Engineer: The target is Msr8528, a Mesorhizobium protein, possibly just one domain of it: METIMKAIVTKSFIGRRDDRAESETFAVGSEIDGELAESAVNQKNAEFAGKKQGGKGRKSDLSKLSRPDLEKLAAEQEIDVPEAATDADIVALLEAGK

The starting antibody Fv is: VH: EVQLVESGGGLVQPGGSLRLSCAASGFTSSSKFMHWVRQAPGKGLEWVASISLDSGDAYYADSVKGRFTISADTSKNTAYLQMNSLRAEDTAVYYCARRERLPGGYKIYWGQGTLVTVSS VL: DIQMTQSPSSLSASVGDRVTITCRASQSLLFNVAWYQQKPGKAPKLLIYSASKLASGVPSRFSGSRSGTDFTLTISSLQPEDFATYYCQQNLGPLWTFGQGTKVEIK

Predicted complex (target, then binder):
Amino acid sequence: METIMKAIVTKSFIGRRDDRAESETFAVGSEIDGELAESAVNQKNAEFAGKKQGGKGRKSDLSKLSRPDLEKLAAEQEIDVPEAATDADIVALLEAGK
Amino acid sequence: EVQLVESGGGLVQPGGSLRLSCAASGFTSSSKFMHWVRQAPGKGLEWVASISLDSGDAYYADSVKGRFTISADTSKNTAYLQMNSLRAEDTAVYYCARRERLPGGYKIYWGQGTLVTVSS
Amino acid sequence: DIQMTQSPSSLSASVGDRVTITCRASQSLLFNVAWYQQKPGKAPKLLIYSASKLASGVPSRFSGSRSGTDFTLTISSLQPEDFATYYCQQNLGPLWTFGQGTKVEIK
């Protein structure tokens, strides 16, 4: 079972699909594949499907969370949080682990 | 019993493609991530890619970004690594790895590895 | 990116010696560090998880410790079967980093 390389455009650019002769403008949010997808990702105009979520939430948002919410987020990222860790320690770990 | 089994390794020419599989079984809780780690002959361990089984978010080392794609089929507890545009320096044993939550931390389990050789 | 700087790259020691291997993290990990032993042709074997917890079946001569961002693996009395390469690993979240490895040779 083969996975076709796909990417989502994050910055508008002008390029050409692998099977077309003409250039076109690819808008943010467009789905592309093949060598065009690889090139666009390498030039930072697109991201591959399944790319890491850019996950640095607004840091003020993390610092406003309750201890149980911070622990839940850490568990979702499989981060070991010792009981003695402060809420600030957990925020720092969450920001570092992305 | 916890088990990770890699498959799909082999000999491939530079510029070629290969798809690895990692089947997991015996884990008592749903793991959040599957990981690929490789080791070139005579070299150290190098993390390659990870995928969140919950969200599908994927993470890649800079050395493989744009060429490798990690994916998962959660119904089969299996992760895949599609490797395109292979180079000689991608020659390595590829391991999959997965965490299991234990009291006081996370233990990490490894498969036996599958060899990928990229050579003319 | 989190860097793990492992030292030394190699060492030679006699049976019965105390061996110490260190890793320095480029930022705080708290206890999100593991140590592995690897022999030629084998998958890495987990020795220590959560910086200091001994994995099941691992002899008690192995121990791990943390001081800030410095992590240490200690073998209190080196045995002939401890000839291997050792790696530290940060495992904070989904992006992992390994130390460069330490080859331990028995004289």
């Amino acid at each position: 079972m083969e996975t076709i390389m796909k990417a989502i455009v994050t910055k508008s650019f002008i390029g050409r699909r692998d099977d077309r002769a003409e250039s076109e403008t690819f808008a943010v949010g467009s789905e592309i594949d093949g060598e065009l997808a690889e090139s666009a990702v390498n030039q930072k105009n697109a991201e591959f499907a399944g790319k890491k979520q850019g996950g640095k939430g607004r840091k003020s948002d993390l610092s406003k969370l309750s201890r149980p919410d911070l622990e839940k987020l850490a568990a979702e990222q499989e981060i070991d949080v010792p009981e003695a860790a402060t809420d600030a320690d957990i925020v720092a770990l969450l920001e570092a682990g992305k | 019993e916890v088990q990770l089994v890699e498959s799909g390794g082999g000999l491939v020419q530079p510029g070629g493609s290969l798809r690895l599989s990692c089947a997991a079984s015996g884990f008592t809780s749903s793991s959040k991530f599957m990981h690929w780690v490789r080791q070139a002959p005579g070299k150290g361990l190098e993390w390659v890619a990870s995928i969140s089984l919950d969200s599908g978010d994927a993470y890649y080392a800079d050395s493989v970004k744009g060429r490798f794609t990690i994916s998962a089929d959660t119904s089969k507890n299996t992760a895949y690594l599609q490797m395109n545009s292979l180079r000689a320096e991608d020659t390595a044993v590829y391991y999959c790895a997965r965490r299991e939550r234990l009291p006081g931390g996370y233990k990490i389990y490894w498969g036996q590895g599958t060899l990928v050789t990229v050579s003319s | 990116d989190i860097q793990m700087t492992q030292s030394p790259s190699s060492l030679s020691a006699s049976v019965g010696d105390r061996v110490t291997i260190t890793c320095r993290a480029s930022q705080s990990l708290l206890f999100n560090v593991a140590w592995y032993q690897q022999k030629p042709g084998k998958a890495p074997k987990l020795l220590i998880y959560s910086a200091s917890k001994l994995a099941s079946g691992v002899p008690s001569r192995f121990s791990g410790s943390r001081s800030g961002t410095d992590f240490t693996l200690t073998i209190s009395s080196l045995q002939p079967e401890d000839f291997a390469t050792y790696y530290c690993q940060q495992n904070l979240g989904p992006l992992w980093t390994f130390g460069q490895g330490t080859k331990v040779e028995i004289k």

Where is the site?

Analyst: It spans strands, loops and helices, including the target's lysine-rich Gly50–Gln53 loop and acidic Glu76–Asp80 stretch. Numbering is sequential along each chain. All structures and binding effects here are computed, not measured.

Engineer: With the start as the reference, does heavy-chain Tyr59→Trp plus Arg99→Glu bind more strongly or weakly?

Analyst: More weakly, by prediction. These mutations enlarge an aromatic in CDR-H2 and reverse a charge in CDR-H3. Neither design docks reliably, so contacts cannot explain the result.

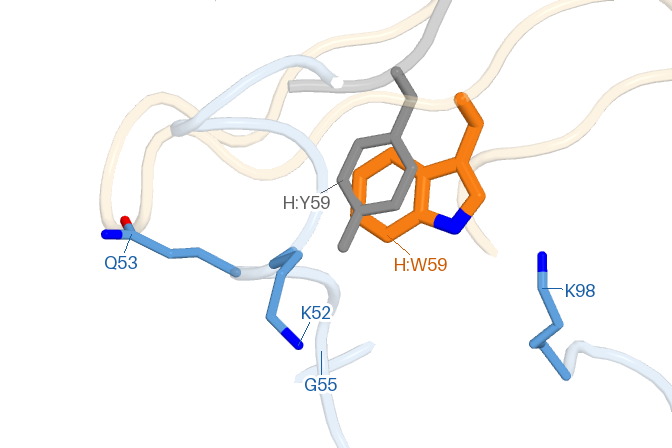
Heavy-chain Tyr59→Trp near target Lys52, Gln53 and Lys98, with the old side chain gray, the new orange and target residues blue. Here and below, any dashes link polar atoms that lie close in one sampled model; the description keeps to bonds found in a majority of the models.

Engineer: How do light-chain Leu30→Gly and Phe31→Tyr, in CDR-L1, change engagement?

Analyst: Predicted engagement is essentially unchanged, so the reference stays. The start's placement is uncertain; here Tyr31 rests against target Pro82 and Gly30 grazes target Leu93.

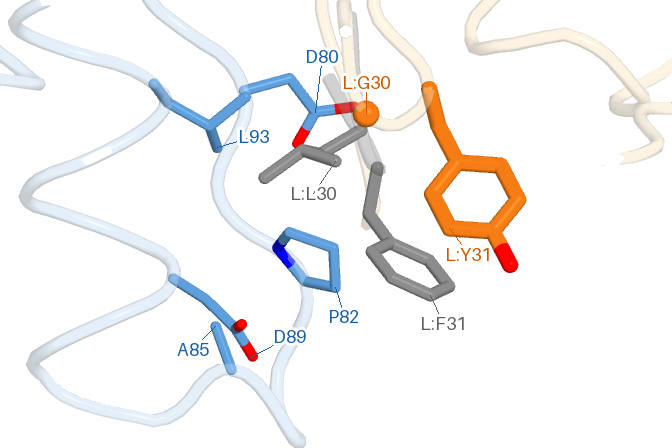
Light-chain Leu30→Gly and Phe31→Tyr with target Asp80, Pro82, Asp89 and Leu93.

Engineer: How do you rate heavy-chain Ser30→Asp with Phe33→Arg?

Analyst: Harmful, the prediction suggests. CDR-H1 gains opposite charges and loses a ring, but without a dependable pose the cause is unclear.

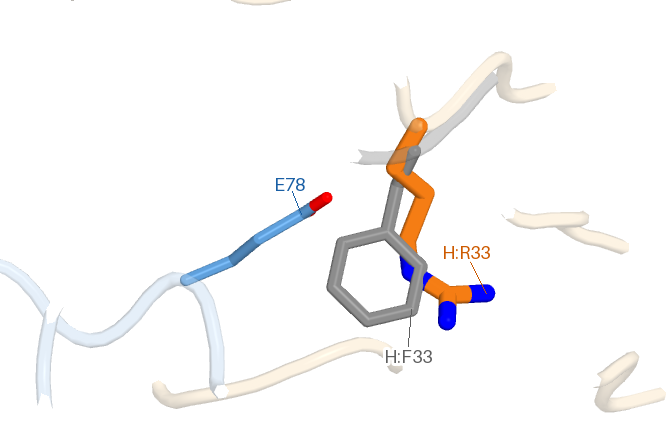
Heavy-chain Phe33→Arg near target Glu78, with the old binder overlaid on the new pose.

Engineer: Would heavy-chain Arg99→Ile with light-chain Leu92→Phe improve our hit?

Analyst: No, it is a predicted setback. CDR-H3 loses a charge and CDR-L3 gains bulk, again with no settled pose to interpret.

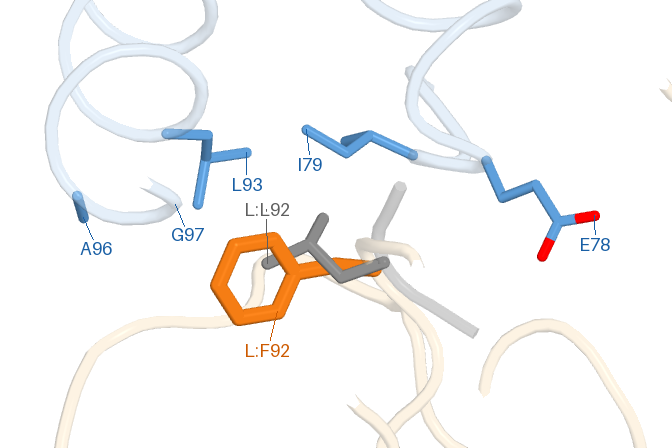
Light-chain Leu92→Phe with target Ile79, Leu93, Ala96 and Gly97.

Engineer: Which way does binding move with light-chain Phe31→Tyr and Leu95→Arg?

Analyst: Upward in the model, and this becomes the reference. Where placement was uncertain, Tyr31 now lies against target Pro82, a natural partner for an aromatic ring, while Arg95 in CDR-L3 skims target Lys98. Tyr31 also appeared in a level variant, so neither mutation earns sole credit.

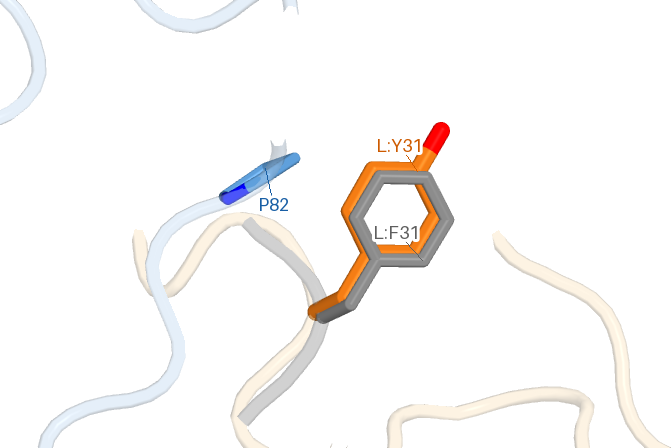
Light-chain Phe31→Tyr beside target Pro82, with the old binder overlaid on the new pose.

Engineer: Is heavy-chain Phe33→His with Arg99→Lys stronger or weaker?

Analyst: Neither; it is predicted on par, and the reference stands. His33 keeps phenylalanine's packing on target Gln77 and Glu78 and adds a hydrogen bond to Glu78. Lys99 keeps arginine's bond to that residue's backbone but loses the salt bridge. The pose shifts and gains bonds to target Lys51, so gains and losses may cancel.

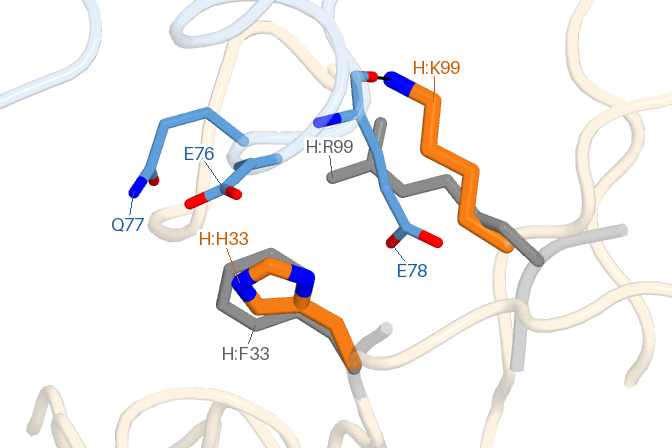
Heavy-chain Phe33→His and Arg99→Lys by target Glu76, Gln77 and Glu78, with the old binder overlaid on the new pose.

Engineer: What do heavy-chain Ser29→Pro and Asp54→Ser do to engagement?

Analyst: They strengthen modelled engagement and are carried forward. Neither position, in CDR-H1 and CDR-H2 respectively, holds a steady contact before or after. The pose shifts: heavy-chain Arg19 forms a salt bridge with target Glu47, Lys32 meets target Glu76, and the Ser55 backbone bonds to target Lys51. Stiffening a loop or removing negative charge near an acidic surface might be responsible.

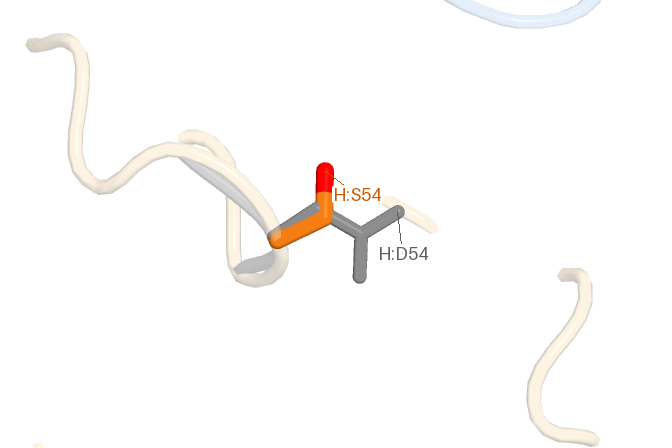
Heavy-chain Asp54→Ser, with the old binder overlaid on the new pose and no target residue close enough to draw.

Engineer: What is your rating of heavy-chain Gly56→Ala?

Analyst: Most likely neutral by prediction, and not adopted. Both residues make a backbone-to-backbone hydrogen bond from CDR-H2 to target Lys51, which probably explains why a methyl is tolerated. Heavy-chain Lys32 and Asn84 lose contacts without evident cost.

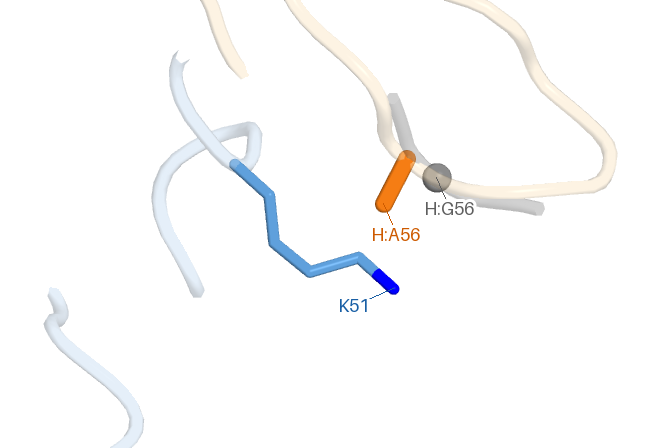
Heavy-chain Gly56→Ala beside target Lys51.

Engineer: Would switching to heavy-chain Lys107→Asn with light-chain Ser52→Thr improve our hit?

Analyst: Yes, it is a predicted improvement and the new reference. These CDR-H3 and CDR-L2 positions have no steady contact in either design, so the effect looks indirect. Heavy-chain Arg99 moves its salt bridge from target Glu78 to Asp80, which heavy-chain Tyr106 now hydrogen-bonds too. Heavy-chain Arg101 loses its bridge to Asp80, and heavy-chain Asp57 its packing on target Gln53.

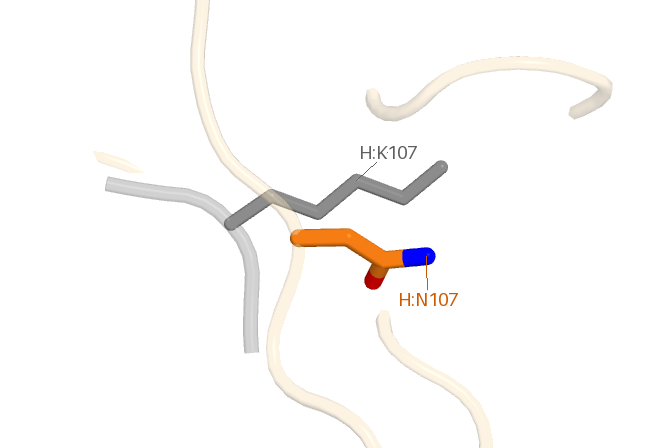
Heavy-chain Lys107→Asn, with no target residue close enough to draw.

Engineer: In which direction do heavy-chain Ser55→Thr and light-chain Asn32→Ala take binding?

Analyst: Steeply downward in the prediction, so both are dropped. Ser55's backbone bonded to target Lys51, while Asn32, in CDR-L1, sat against target Asp80 and bonded to its backbone. Neither replacement keeps hold, although heavy-chain Ser54 gains a bond to target Glu76. Alanine lacks the amide, and threonine's branch may disturb the loop; either could matter.

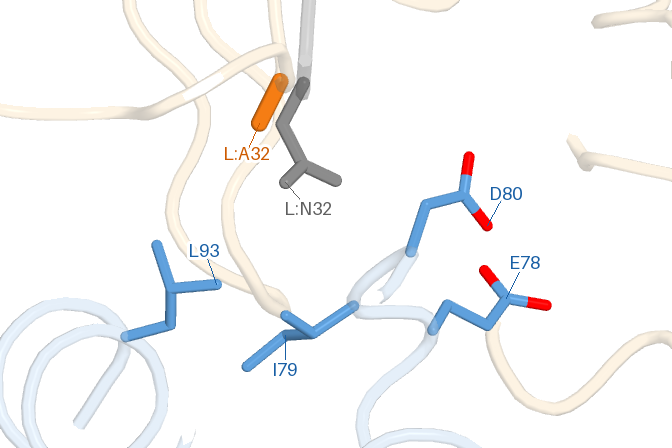
Light-chain Asn32→Ala with target Glu78, Ile79, Asp80 and Leu93.

Engineer: Is heavy-chain Ala58→Trp with light-chain Gly93→Trp a stronger or weaker binder?

Analyst: A weaker one, as modelled, and the reference holds. Trp58 spreads over target Gly50–Lys52 but loses alanine's backbone pairing with target Lys51 and Gln53. Where glycine only brushed target Gln77–Ile79, Trp93 bonds to and covers the helix around target Ala96, while light-chain Leu92 loses target Gly97. Added bulk apparently cannot repay what it displaces.

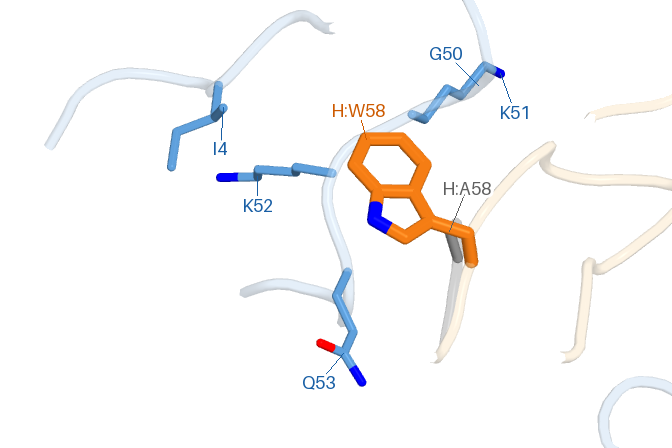
Heavy-chain Ala58→Trp with target Gly50, Lys51, Lys52 and Gln53.

Engineer: How does engagement respond to heavy-chain Lys32→Ser with light-chain Pro94→Gly?

Analyst: It is computed to stay level, so neither is kept. Ser32 gives up lysine's packing and salt bridge to target Glu76 but still hydrogen-bonds target Glu78. Position 94 in CDR-L3 remains peripheral. Light-chain Leu92 loses some packing, perhaps offset by new contacts from light-chain Gly93 to target Gln77 and heavy-chain Tyr60 to target Lys52.

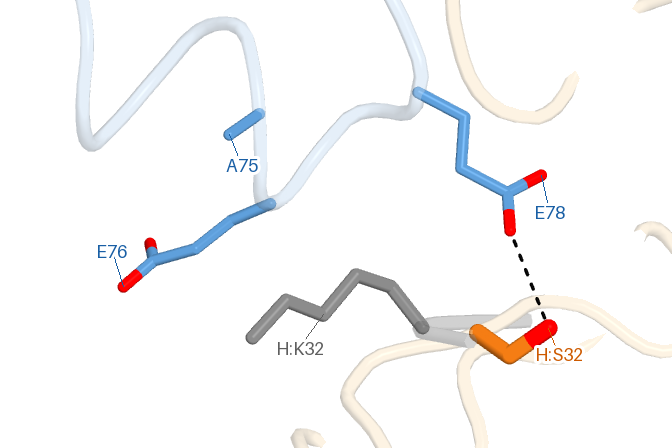
Heavy-chain Lys32→Ser with target Ala75, Glu76 and Glu78.

Engineer: How does heavy-chain Tyr59→Ser rate?

Analyst: Probably neutral in the model, leaving the reference in place. Tyrosine leans on and hydrogen-bonds target Gln53, and serine does neither, so that contact seems dispensable.

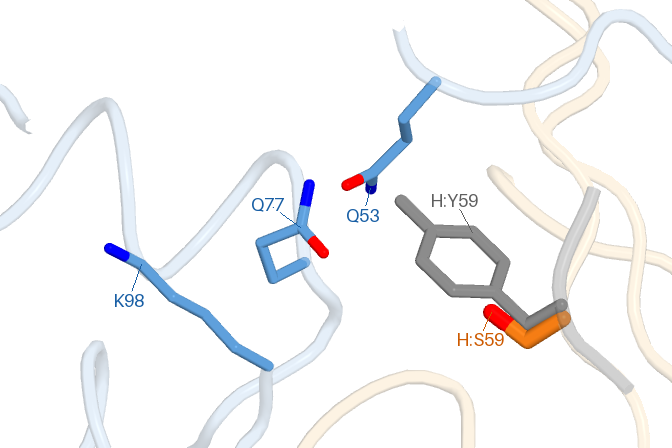
Heavy-chain Tyr59→Ser with target Gln53, Gln77 and Lys98.

Engineer: Would light-chain Leu30→Gly alone improve our hit?

Analyst: Yes, an improvement is predicted, and it becomes the reference. Leucine pressed against target Pro82, Asp89 and Leu93; glycine only grazes Leu93, and heavy-chain Ser54 gains a hydrogen bond to target Glu76. Less bulk may let the antibody seat better. The benefit seems context-dependent, since this mutation with Phe31→Tyr left the start level.

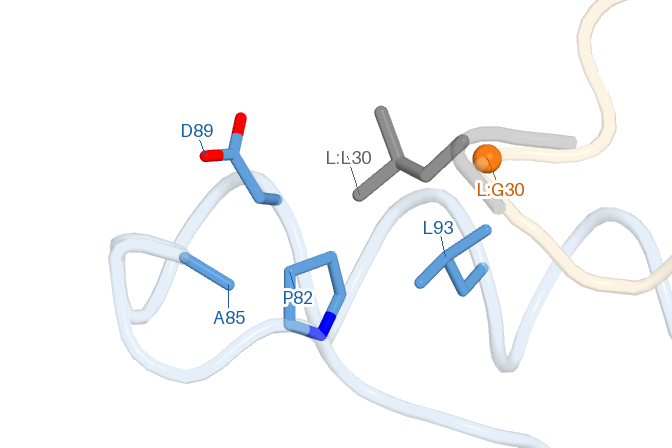
Light-chain Leu30→Gly with target Pro82, Ala85, Asp89 and Leu93.

Engineer: Where does binding go with light-chain Leu29→Asn and Leu92→His?

Analyst: Sharply down, by prediction, so neither is kept. Position 29 loses its faint touch on target Leu93. Leu92 nestled among target Ile79, Leu93, Ala96 and Gly97; histidine bonds to the Leu93 backbone but abandons Ala96 and Gly97. Heavy-chain Lys32 also loses its grip on target Glu76 and Glu78, despite new light-chain contacts around target Asp80. A polar ring may suit this greasy patch poorly, though Asn29 could contribute.

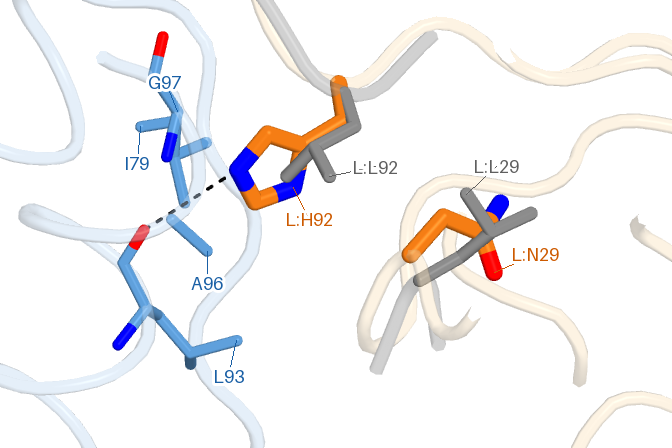
Light-chain Leu92→His and Leu29→Asn with target Ile79, Leu93, Ala96 and Gly97, the old binder overlaid on the new pose.

Engineer: Which design is best overall?

Analyst: The one with heavy-chain Ser29→Pro, Asp54→Ser and Lys107→Asn, and light-chain Leu30→Gly, Phe31→Tyr, Ser52→Thr and Leu95→Arg. It is predicted to bind far better than the start, with moderate confidence in the interface.

Its sequence is: VH: EVQLVESGGGLVQPGGSLRLSCAASGFTPSSKFMHWVRQAPGKGLEWVASISLSSGDAYYADSVKGRFTISADTSKNTAYLQMNSLRAEDTAVYYCARRERLPGGYNIYWGQGTLVTVSS VL: DIQMTQSPSSLSASVGDRVTITCRASQSLGYNVAWYQQKPGKAPKLLIYSATKLASGVPSRFSGSRSGTDFTLTISSLQPEDFATYYCQQNLGPRWTFGQGTKVEIK

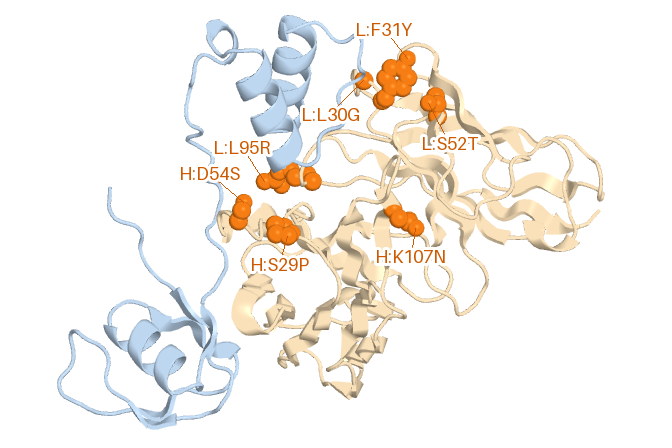
The final complex, target pale blue and binder pale orange, with side chains that differ from the start as orange spheres.

Engineer: What does this target want from a binder?

Analyst: The predictions favor positive and hydrogen-bonding side chains facing target Glu76–Asp80: heavy-chain Lys32, Ser54, Arg99 and Tyr106, and light-chain Asn32 and Ser50. Heavy-chain Phe33 supplies a ring there. They favor backbone pairing between heavy-chain Ser55–Ala58 and the target's Lys51 loop, with small residues at 55, 56 and 58. The heavy-chain framework extends the interface, notably through Arg19 at target Glu47.

On the light chain, they favor an aromatic at 31 against target Pro82, glycine at 30, and leucine at 92 against target Ile79 and Leu93. Heavy-chain Tyr59 and the Lys32 salt bridge look negotiable. The changes to avoid, each seen only within a paired mutation, are bulk or branching in the CDR-H2 pairing segment, loss of the light-chain Asn32 amide, and polar or larger replacements for light-chain Leu92.